The target is a bacterial bis(5'-nucleosyl)-tetraphosphatase (asymmetrical).

Target sequence: MNLKPISKPNPKPITPRKAHTPLIRVKQKSVGAVIFNANNDVLIMYSARNKYWEFPKGKVEAGERELDTLKREMFEETGIKRFRLQPNFREFLYYTFRVGNQLIQKVVVYYLFKTGSKVVVSNEHKDYKWVPIEDVPHYLKHVNQRDLLRRVKIFLQRNPL

Starting minibinder: MEVKLTPSQRRFAKKFYKESGMSKEEFIETLIDIFFGDEDGEFYGELEADEDGSNFKLTFYRR

Modelled complex:
Amino acid sequence: MNLKPISKPNPKPITPRKAHTPLIRVKQKSVGAVIFNANNDVLIMYSARNKYWEFPKGKVEAGERELDTLKREMFEETGIKRFRLQPNFREFLYYTFRVGNQLIQKVVVYYLFKTGSKVVVSNEHKDYKWVPIEDVPHYLKHVNQRDLLRRVKIFLQRNPL
Amino acid sequence: MEVKLTPSQRRFAKKFYKESGMSKEEFIETLIDIFFGDEDGEFYGELEADEDGSNFKLTFYRR
Repeated sequence: MNLKPISKPNPKPITPRKAHTPLIRVKQKSVGAVIFNANNDVLIMYSARNKYWEFPKGKVEAGERELDTLKREMFEETGIKRFRLQPNFREFLYYTFRVGNQLIQKVVVYYLFKTGSKVVVSNEHKDYKWVPIEDVPHYLKHVNQRDLLRRVKIFLQRNPL
Repeated sequence: MEVKLTPSQRRFAKKFYKESGMSKEEFIETLIDIFFGDEDGEFYGELEADEDGSNFKLTFYRR
């Protein structure tokens, strides 16, 4: 049954995957942003489909560069058309998840900007919040998103908004 | 010119190679996209590694 034992080839690592041969590996790339308003609160959005809070993001479409995707997705998800990126902030998250017999290998690239624009949620999200940065981790389901926020805080120490 | 990766980039790359199941060539191109973004034309890389991730040597170059 399980031909890939969860061994400890080093102290604690586990590569928890089912044995695999029938799994199809699929790469996905998305682009998103950590967005601040004039009060330096952070935008989080409630995904109706996934039923958790997250930063706005969307999939890269064929032929798009990262910044093309960012502009399109920020408008589609938040209604924000114009923004000025914080220079030198580009961070990524990598994670995997399974959908049927597919193993999705996903990278999400995050940019950072501040906006004075109002947010208009898409039909795909139920809600949004502007949240003080110190409170954002309470809403985030996944540890890698909390790690992203920590990297944002470190960046802002040298690059205030 | 050789590009010096940070220690965290090297740790990520080694773990990612084992988890991704990609060929060496596909892995190199994916890491260029991840680390350097849309600047793909400026970078290339080389990987020596055993299938189990031992003897992992990864180098990137900028033109």

All the structures and changes in binding described here came from computation, and none was measured.

The first candidate was F35A. The binder's Phe35, in its second helix, rested against Phe92 on a strand of the target. What happened to predicted binding was that it went down, and the alanine variant could not be placed reliably on the target. A methyl group probably left too much of Phe92 uncovered. The starting design remained the reference, the best design so far.

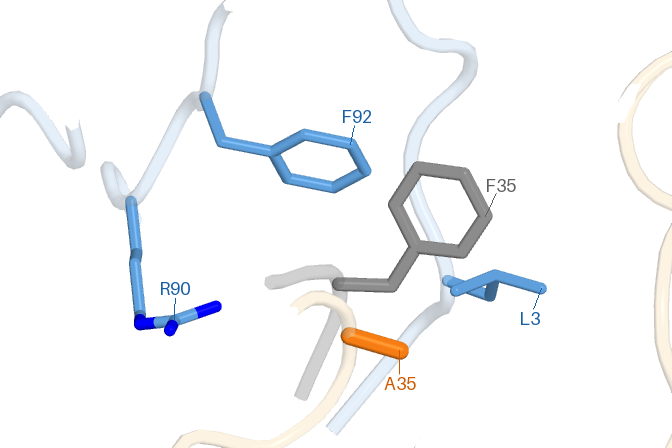
F35A beside the target's Leu3, Arg90 and Phe92, with the old side chain in gray, the new one in orange and target residues in blue. Each close-up shows one of several predicted models, with close polar atoms joined by dashes; the text counts only contacts that most of the models share.

Next came M22Q/G37F. The binder's Met22, in the loop between its helices, lay against the target's Lys27, while Gly37, just past the second helix, only grazed the target's Glu66 and Arg90. The predicted call was much weaker binding, with no dependable model of the complex. Glutamine may have been too polar for the lysine's hydrocarbon stem, or phenylalanine too bulky for the loop.

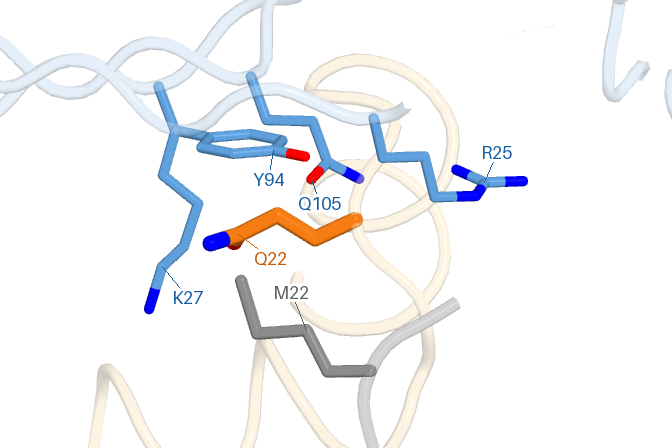
M22Q overlaid on the reference pose, near the target's Arg25, Lys27, Tyr94 and Gln105.

F35Y/D38Y put tyrosines at two binder positions. Phe35 had touched the target's Phe92, and the loop residue Asp38 had leaned on the target's Arg65 and Glu66, hydrogen bonding to the latter's backbone. With both replacements made, the binder was expected to bind far worse, and its position became uncertain. An added hydroxyl beside Phe92 or a large ring in place of the short aspartate could have been responsible.

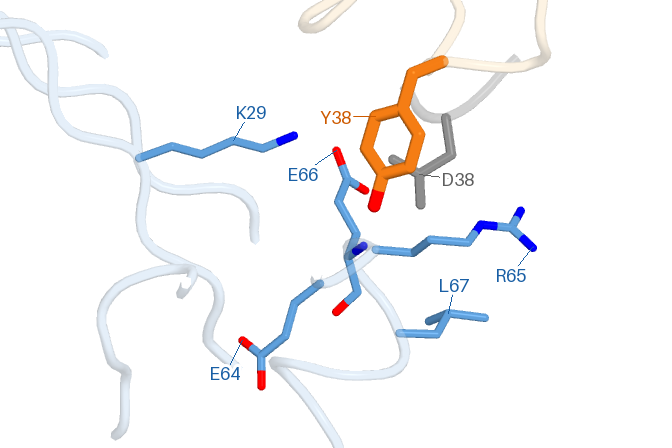
D38Y on the reference pose, with the target's Lys29, Glu64, Arg65, Glu66 and Leu67.

F16L/I34T changed a hydrophobic residue in each binder helix. Phe16 had packed against the target's Tyr94, and Ile34 against its Phe92 and Val107, with a backbone hydrogen bond to Arg90. Predicted binding fell steeply, and no convincing arrangement emerged. Both new side chains were smaller, and threonine was also more polar, which plausibly weakened the cover over this greasy patch.

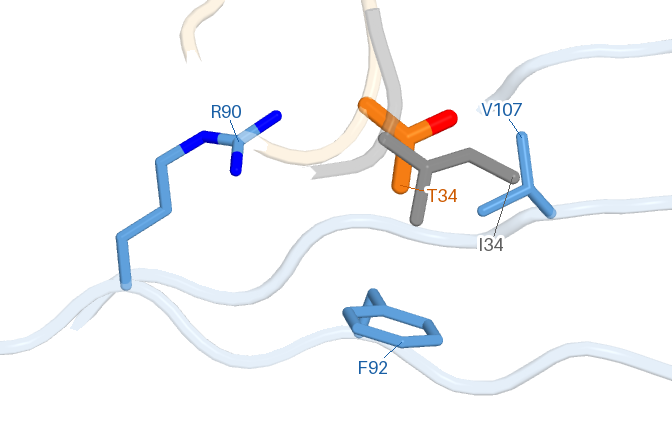
I34T superimposed on the reference pose, facing the target's Arg90, Phe92 and Val107.

F16L was then tried alone, replacing just the binder ring that met the target's Tyr94. The computed verdict was again a large loss, without a trustworthy pose. This replacement was therefore enough to do the damage, leaving the effect of I34T unknown. Leucine is hydrophobic too, so the reach and flat shape of phenylalanine probably mattered.

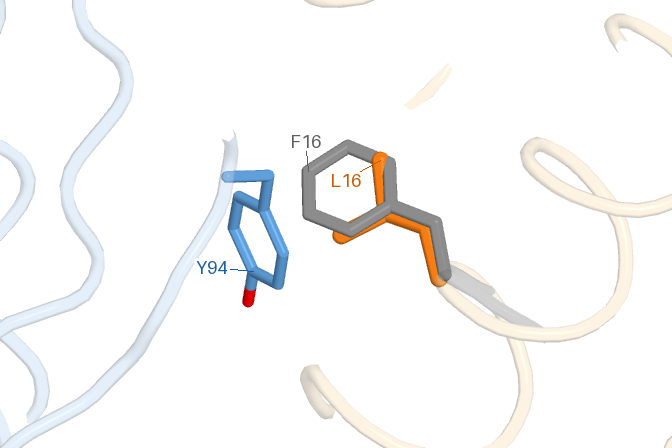
F16L laid onto the reference pose beside the target's Tyr94.

F16Y/F35S altered the binder phenylalanines that contacted the target's Tyr94 and Phe92, respectively. This candidate was expected to bind much less well, and how it would sit was unclear. Serine removed the same ring that alanine had at position 35, offering one likely cause, although the tyrosine's hydroxyl may also have been unwelcome.

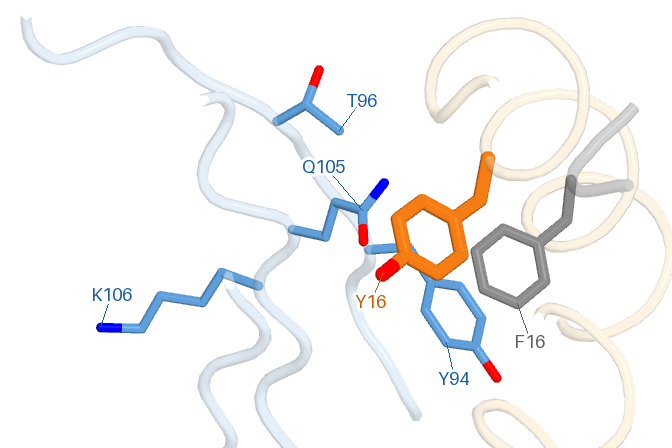
F16Y near the target's Tyr94, Thr96, Gln105 and Lys106.

F16R/S20R placed two arginines in the binder's first helix, where Phe16 had met the target's Tyr94 and Ser20 had made backbone hydrogen bonds with its Arg25 and Gln105. Modelled binding dropped sharply, and the complex had no well-defined geometry. Losing the ring could account for that, and extra positive charge near Arg25 may have added repulsion.

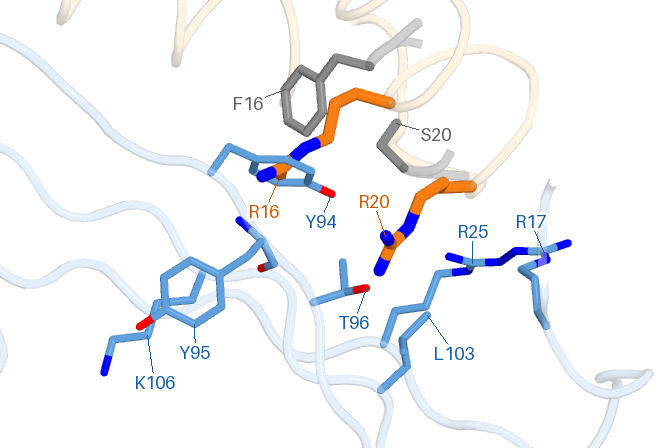
S20R and F16R overlaid on the reference pose, with target residues including Arg17, Arg25, Tyr94 and Lys106.

G37P replaced the binder's loop glycine, which had only brushed the target's Glu66 and Arg90. The predicted call was much stronger binding. Proline packed against both residues, and the binder shifted, bringing its Gln9 onto the target's Phe92 and its Phe12 onto Val107. The binder's Asp33 gave up a salt bridge with the target's Lys29 but escaped the like charge of Glu66, while its Arg11 moved near the target's positive Arg151. Proline likely stiffened the loop while supplying a compact packing surface. This candidate became the reference.

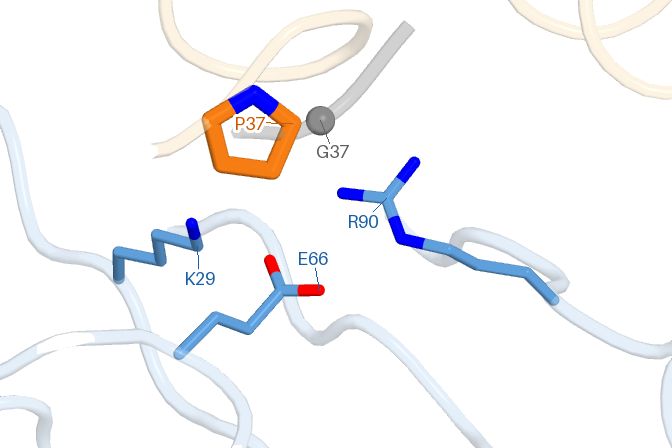
G37P beside the target's Lys29, Glu66 and Arg90.

F12L/D38H followed. In the new reference, the binder's first-helix Phe12 lay across the target's Phe92, Tyr94 and Val107, while Asp38 touched Arg65 and hydrogen bonded to the backbone of Glu66. With these replacements, binding was expected to be far poorer, and no reliable pose was found. Leucine may not have spanned the patch, and histidine may not have reproduced the aspartate's bond.

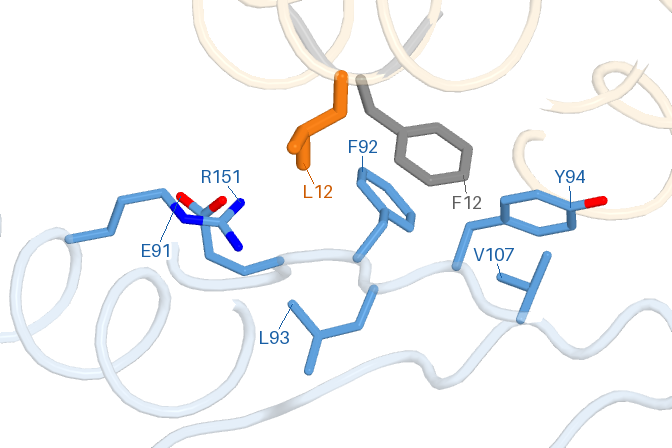
F12L on the reference pose, among target residues including Phe92, Leu93, Tyr94 and Val107.

D38Q changed only the binder aspartate that met the target's Arg65 and the Glu66 backbone. Predicted binding went down a long way, leaving the binder's placement in doubt. Glutamine can still form hydrogen bonds, but it is longer and neutral, suggesting that length, charge or both mattered next to Arg65.

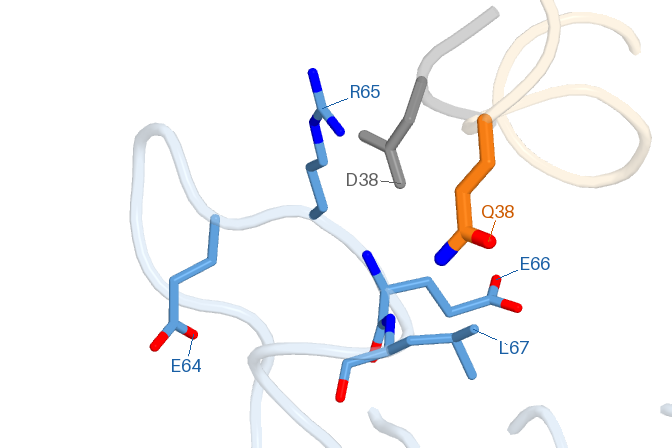
D38Q with the target's Glu64, Arg65, Glu66 and Leu67.

D38E lengthened the same binder residue, at the target's Arg65 and Glu66, while keeping its charge. The computed verdict was weaker binding, though the loss was smaller than with glutamine. Glutamate preserved the aspartate's contacts, and the binder's Phe12 reached the target's Leu93. However, Pro37 came away from the target's Glu66 and Arg90, and the binder's Glu26 lost a salt bridge with the target's Arg25. The negative charge apparently helped, while the extra methylene seemed to unseat the loop.

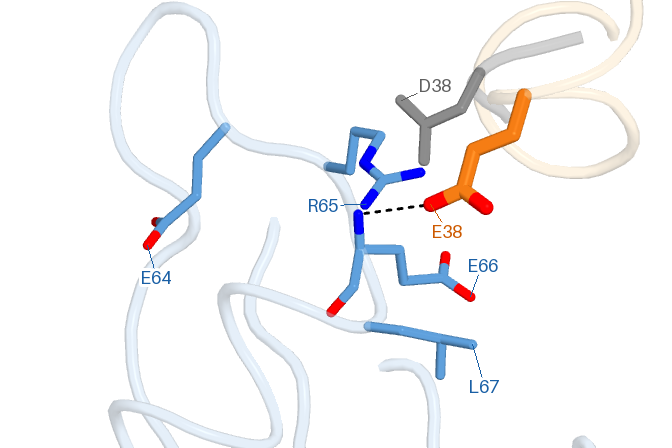
D38E alongside the target's Glu64, Arg65, Glu66 and Leu67.

P37G/T59V returned glycine to the binder position that packed against the target's Glu66 and Arg90, and changed Thr59, a second-strand residue with no lasting target contact. The binder was expected to bind worse. Val59 made no steady contact either, and Gly37 once more only skimmed the target. The pose moved, Asp33 returned to the target's Lys29 and Glu66, and the contacts gained by Gln9 and Phe12 with G37P disappeared. That reversal pointed to the missing proline, although T59V was never tested alone. The reference kept Pro37.

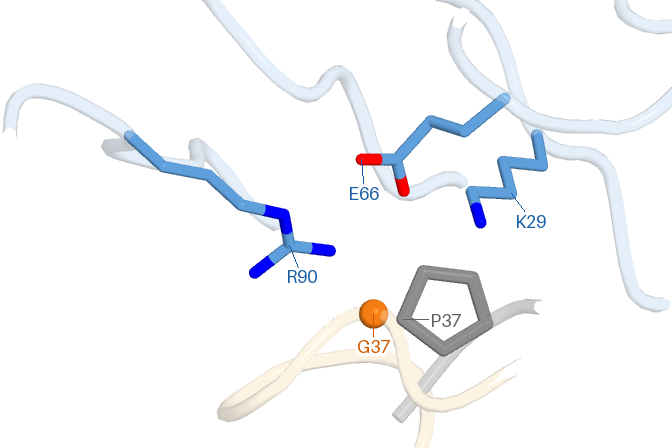
P37G near the target's Lys29, Glu66 and Arg90.

F16W/F35R replaced the binder's Phe16, by now against the target's Tyr94 and Val107, and Phe35, against its Phe92. What happened to predicted binding was a steep decline, with no credible bound structure. Tryptophan may have crowded its site, and arginine put a charge where a nonpolar ring had been, but their effects could not be separated.

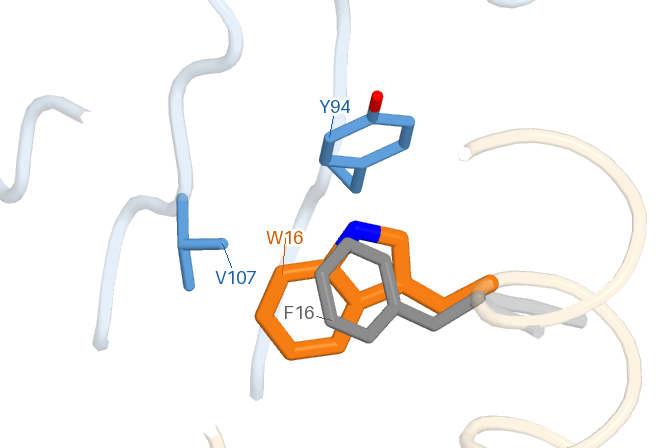
F16W superimposed on the reference pose at the target's Tyr94 and Val107.

S8E/E39L involved the binder's Ser8, in the first helix and in faint contact with the target's Arg90, Glu91 and Phe92, and Glu39, a loop residue with no consistent partner. The predicted call was a large reduction in binding, and the pose was unresolved. The reference's contacts explained little here, though a glutamate at position 8 might have been repelled by Glu91.

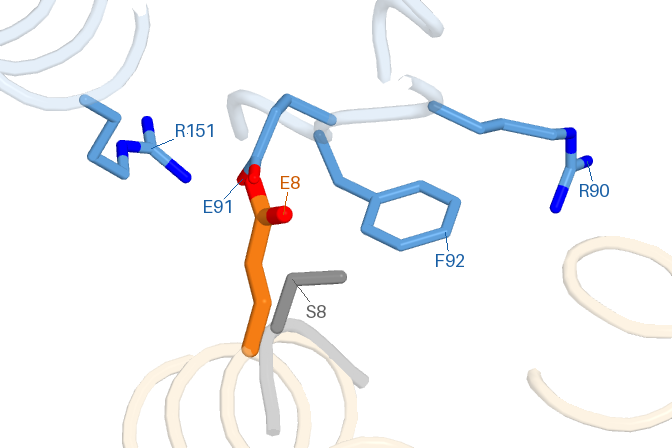
S8E laid onto the reference pose near the target's Arg90, Glu91, Phe92 and Arg151.

K15Q/E48D changed Lys15 in the binder's first helix and Glu48 in its first strand, neither of which steadily touched the target. With both made, the binder was expected to bind better. Gln15 just reached the target's Tyr94, and Asp48 had no regular contact. Removing a positive charge may have suited a target rich in lysine and arginine, but such a light touch did not explain the gain or show which replacement caused it. The pair joined Pro37 in the reference.

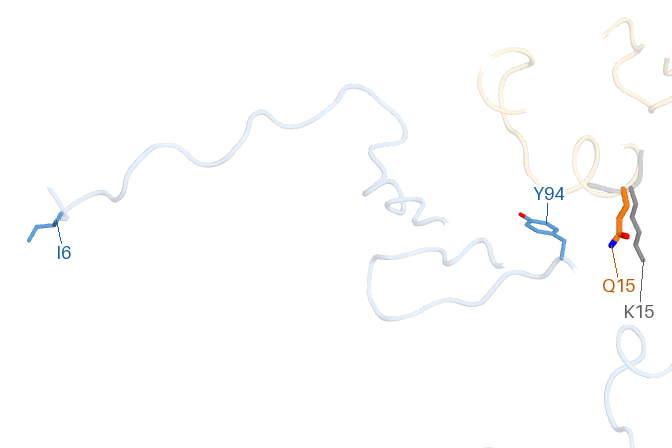
K15Q with the target's Ile6 and Tyr94.

E19D shortened a residue in the binder's first helix that was now packed against the target's Tyr94. Modelled binding went down. Aspartate still touched Tyr94, so the contacts gave no clear reason. It may have offered the ring less surface, and it generally stabilizes helices less well than glutamate. Glu19 stayed.

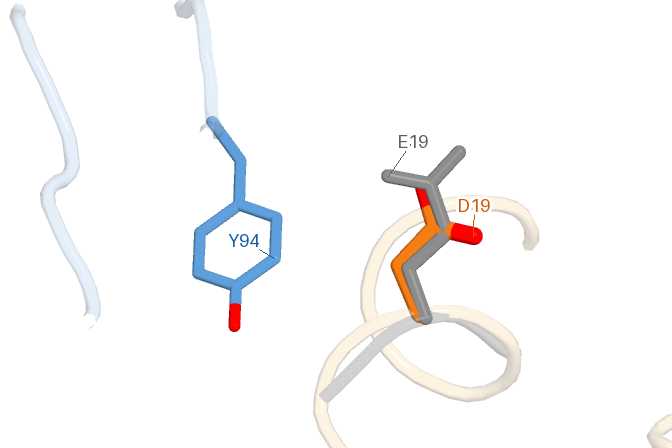
E19D beside the target's Tyr94.

F12H/I34W changed the binder's Phe12, which now covered the target's Phe92, Leu93, Tyr94 and Val107, and Ile34, which shared Phe92 and Val107 and made a backbone hydrogen bond with Arg90. The computed verdict was far weaker binding, with no dependable placement. Histidine may have been too polar for the middle of the patch, or tryptophan too large for the isoleucine's space.

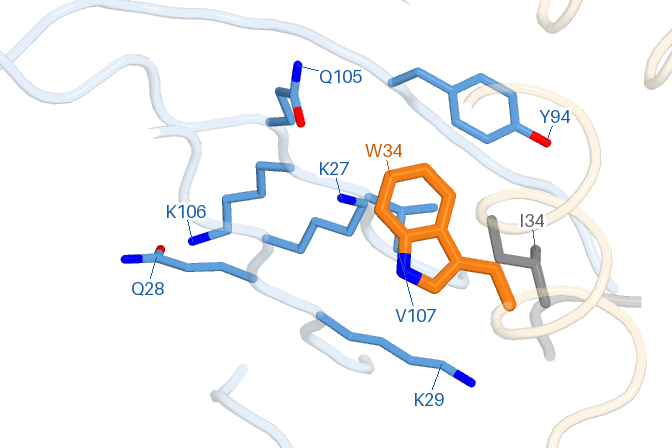
I34W among target residues including Lys27, Lys29, Tyr94 and Val107.

E2K/F27T replaced Glu2, near the binder's N-terminus, and Phe27, in its second helix. Neither had a persistent contact with the target. This candidate was expected to bind better. Neither new residue engaged the target steadily, so the contacts left the gain unexplained, though a subtle change in the binder's own structure was possible. Both replacements were carried into the reference.

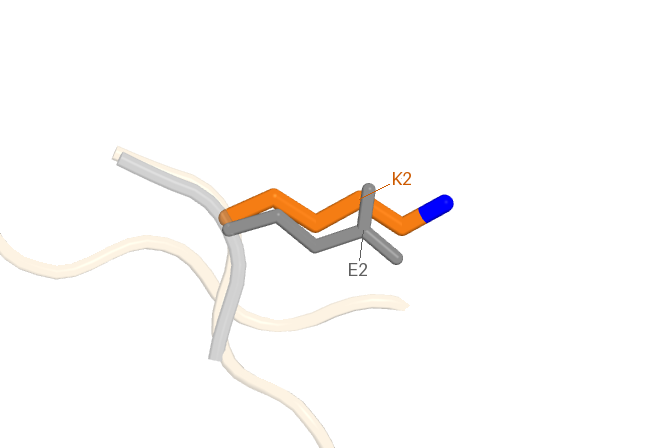
E2K, with no target residue close enough to be drawn.

F12W/D38K enlarged the binder ring lying on the target's Phe92, Leu93, Tyr94 and Val107, and reversed the charge of the aspartate at its Arg65 and Glu66. Predicted binding fell heavily. In a shifted pose, Trp12 kept only Phe92 and Tyr94, and Lys38 had no stable contact. The binder's Phe16 and Glu39 picked up the target's Ile6 and Arg65, respectively, but Ser8 lost a hydrogen bond to Glu91 and Gln9 left Phe92. Repulsion between Lys38 and Arg65 was a plausible cause, as was a poor fit for tryptophan.

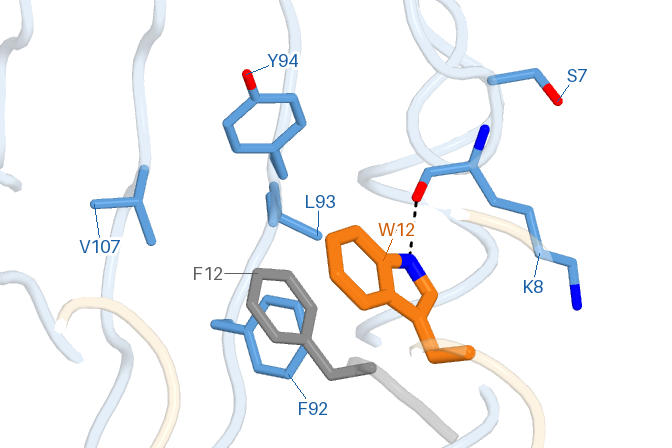
F12W near the target's Ser7, Lys8, Phe92, Leu93, Tyr94 and Val107.

The best design overall carried E2K/K15Q/F27T/G37P/E48D. It was predicted to bind far better than the starting design, and its interface was modelled with confidence.

Final sequence: MKVKLTPSQRRFAKQFYKESGMSKEETIETLIDIFFPDEDGEFYGELDADEDGSNFKLTFYRR

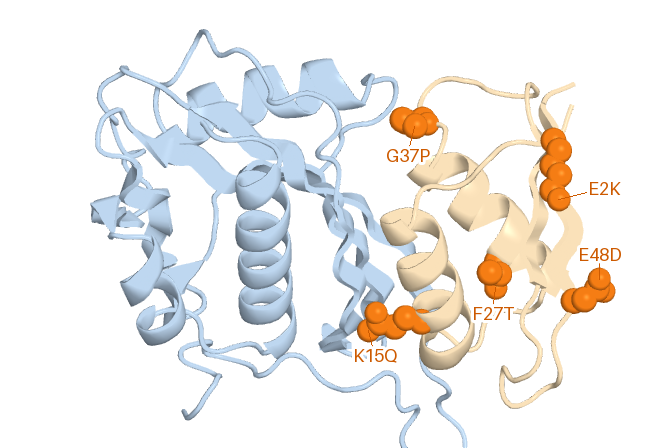
The final complex, with the target in pale blue, the binder in pale orange and side chains that differ from the start as orange spheres.

The predictions favored a binder that covered the target's Phe92, Leu93, Tyr94 and Val107 with phenylalanines at positions 12, 16 and 35 and isoleucine at 34. The evidence was clearest at 16 and 35, where a smaller side chain alone lowered predicted binding. Positions 12 and 34 were changed only in pairs, none of which helped.

At the target's Arg65, Glu66 and Arg90, the predictions favored a rigid proline at binder position 37 followed by a short, negative aspartate at 38. Glutamate was preferred to aspartate at 19, against Tyr94. Around the edge of the modelled interface, the binder's Ser8 hydrogen bonded to the target's Glu91, Ser20 made a backbone hydrogen bond with Gln105, Glu26 paired with Arg25 and Lys27, and Met22 and Thr30 also met Lys27.

The changes to avoid, by these predictions, were trimming the rings at 16 or 35 and lengthening or neutralizing Asp38. Candidates that brought extra bulk, polarity or positive charge to the hydrophobic patch also fared badly, though always with a second replacement present.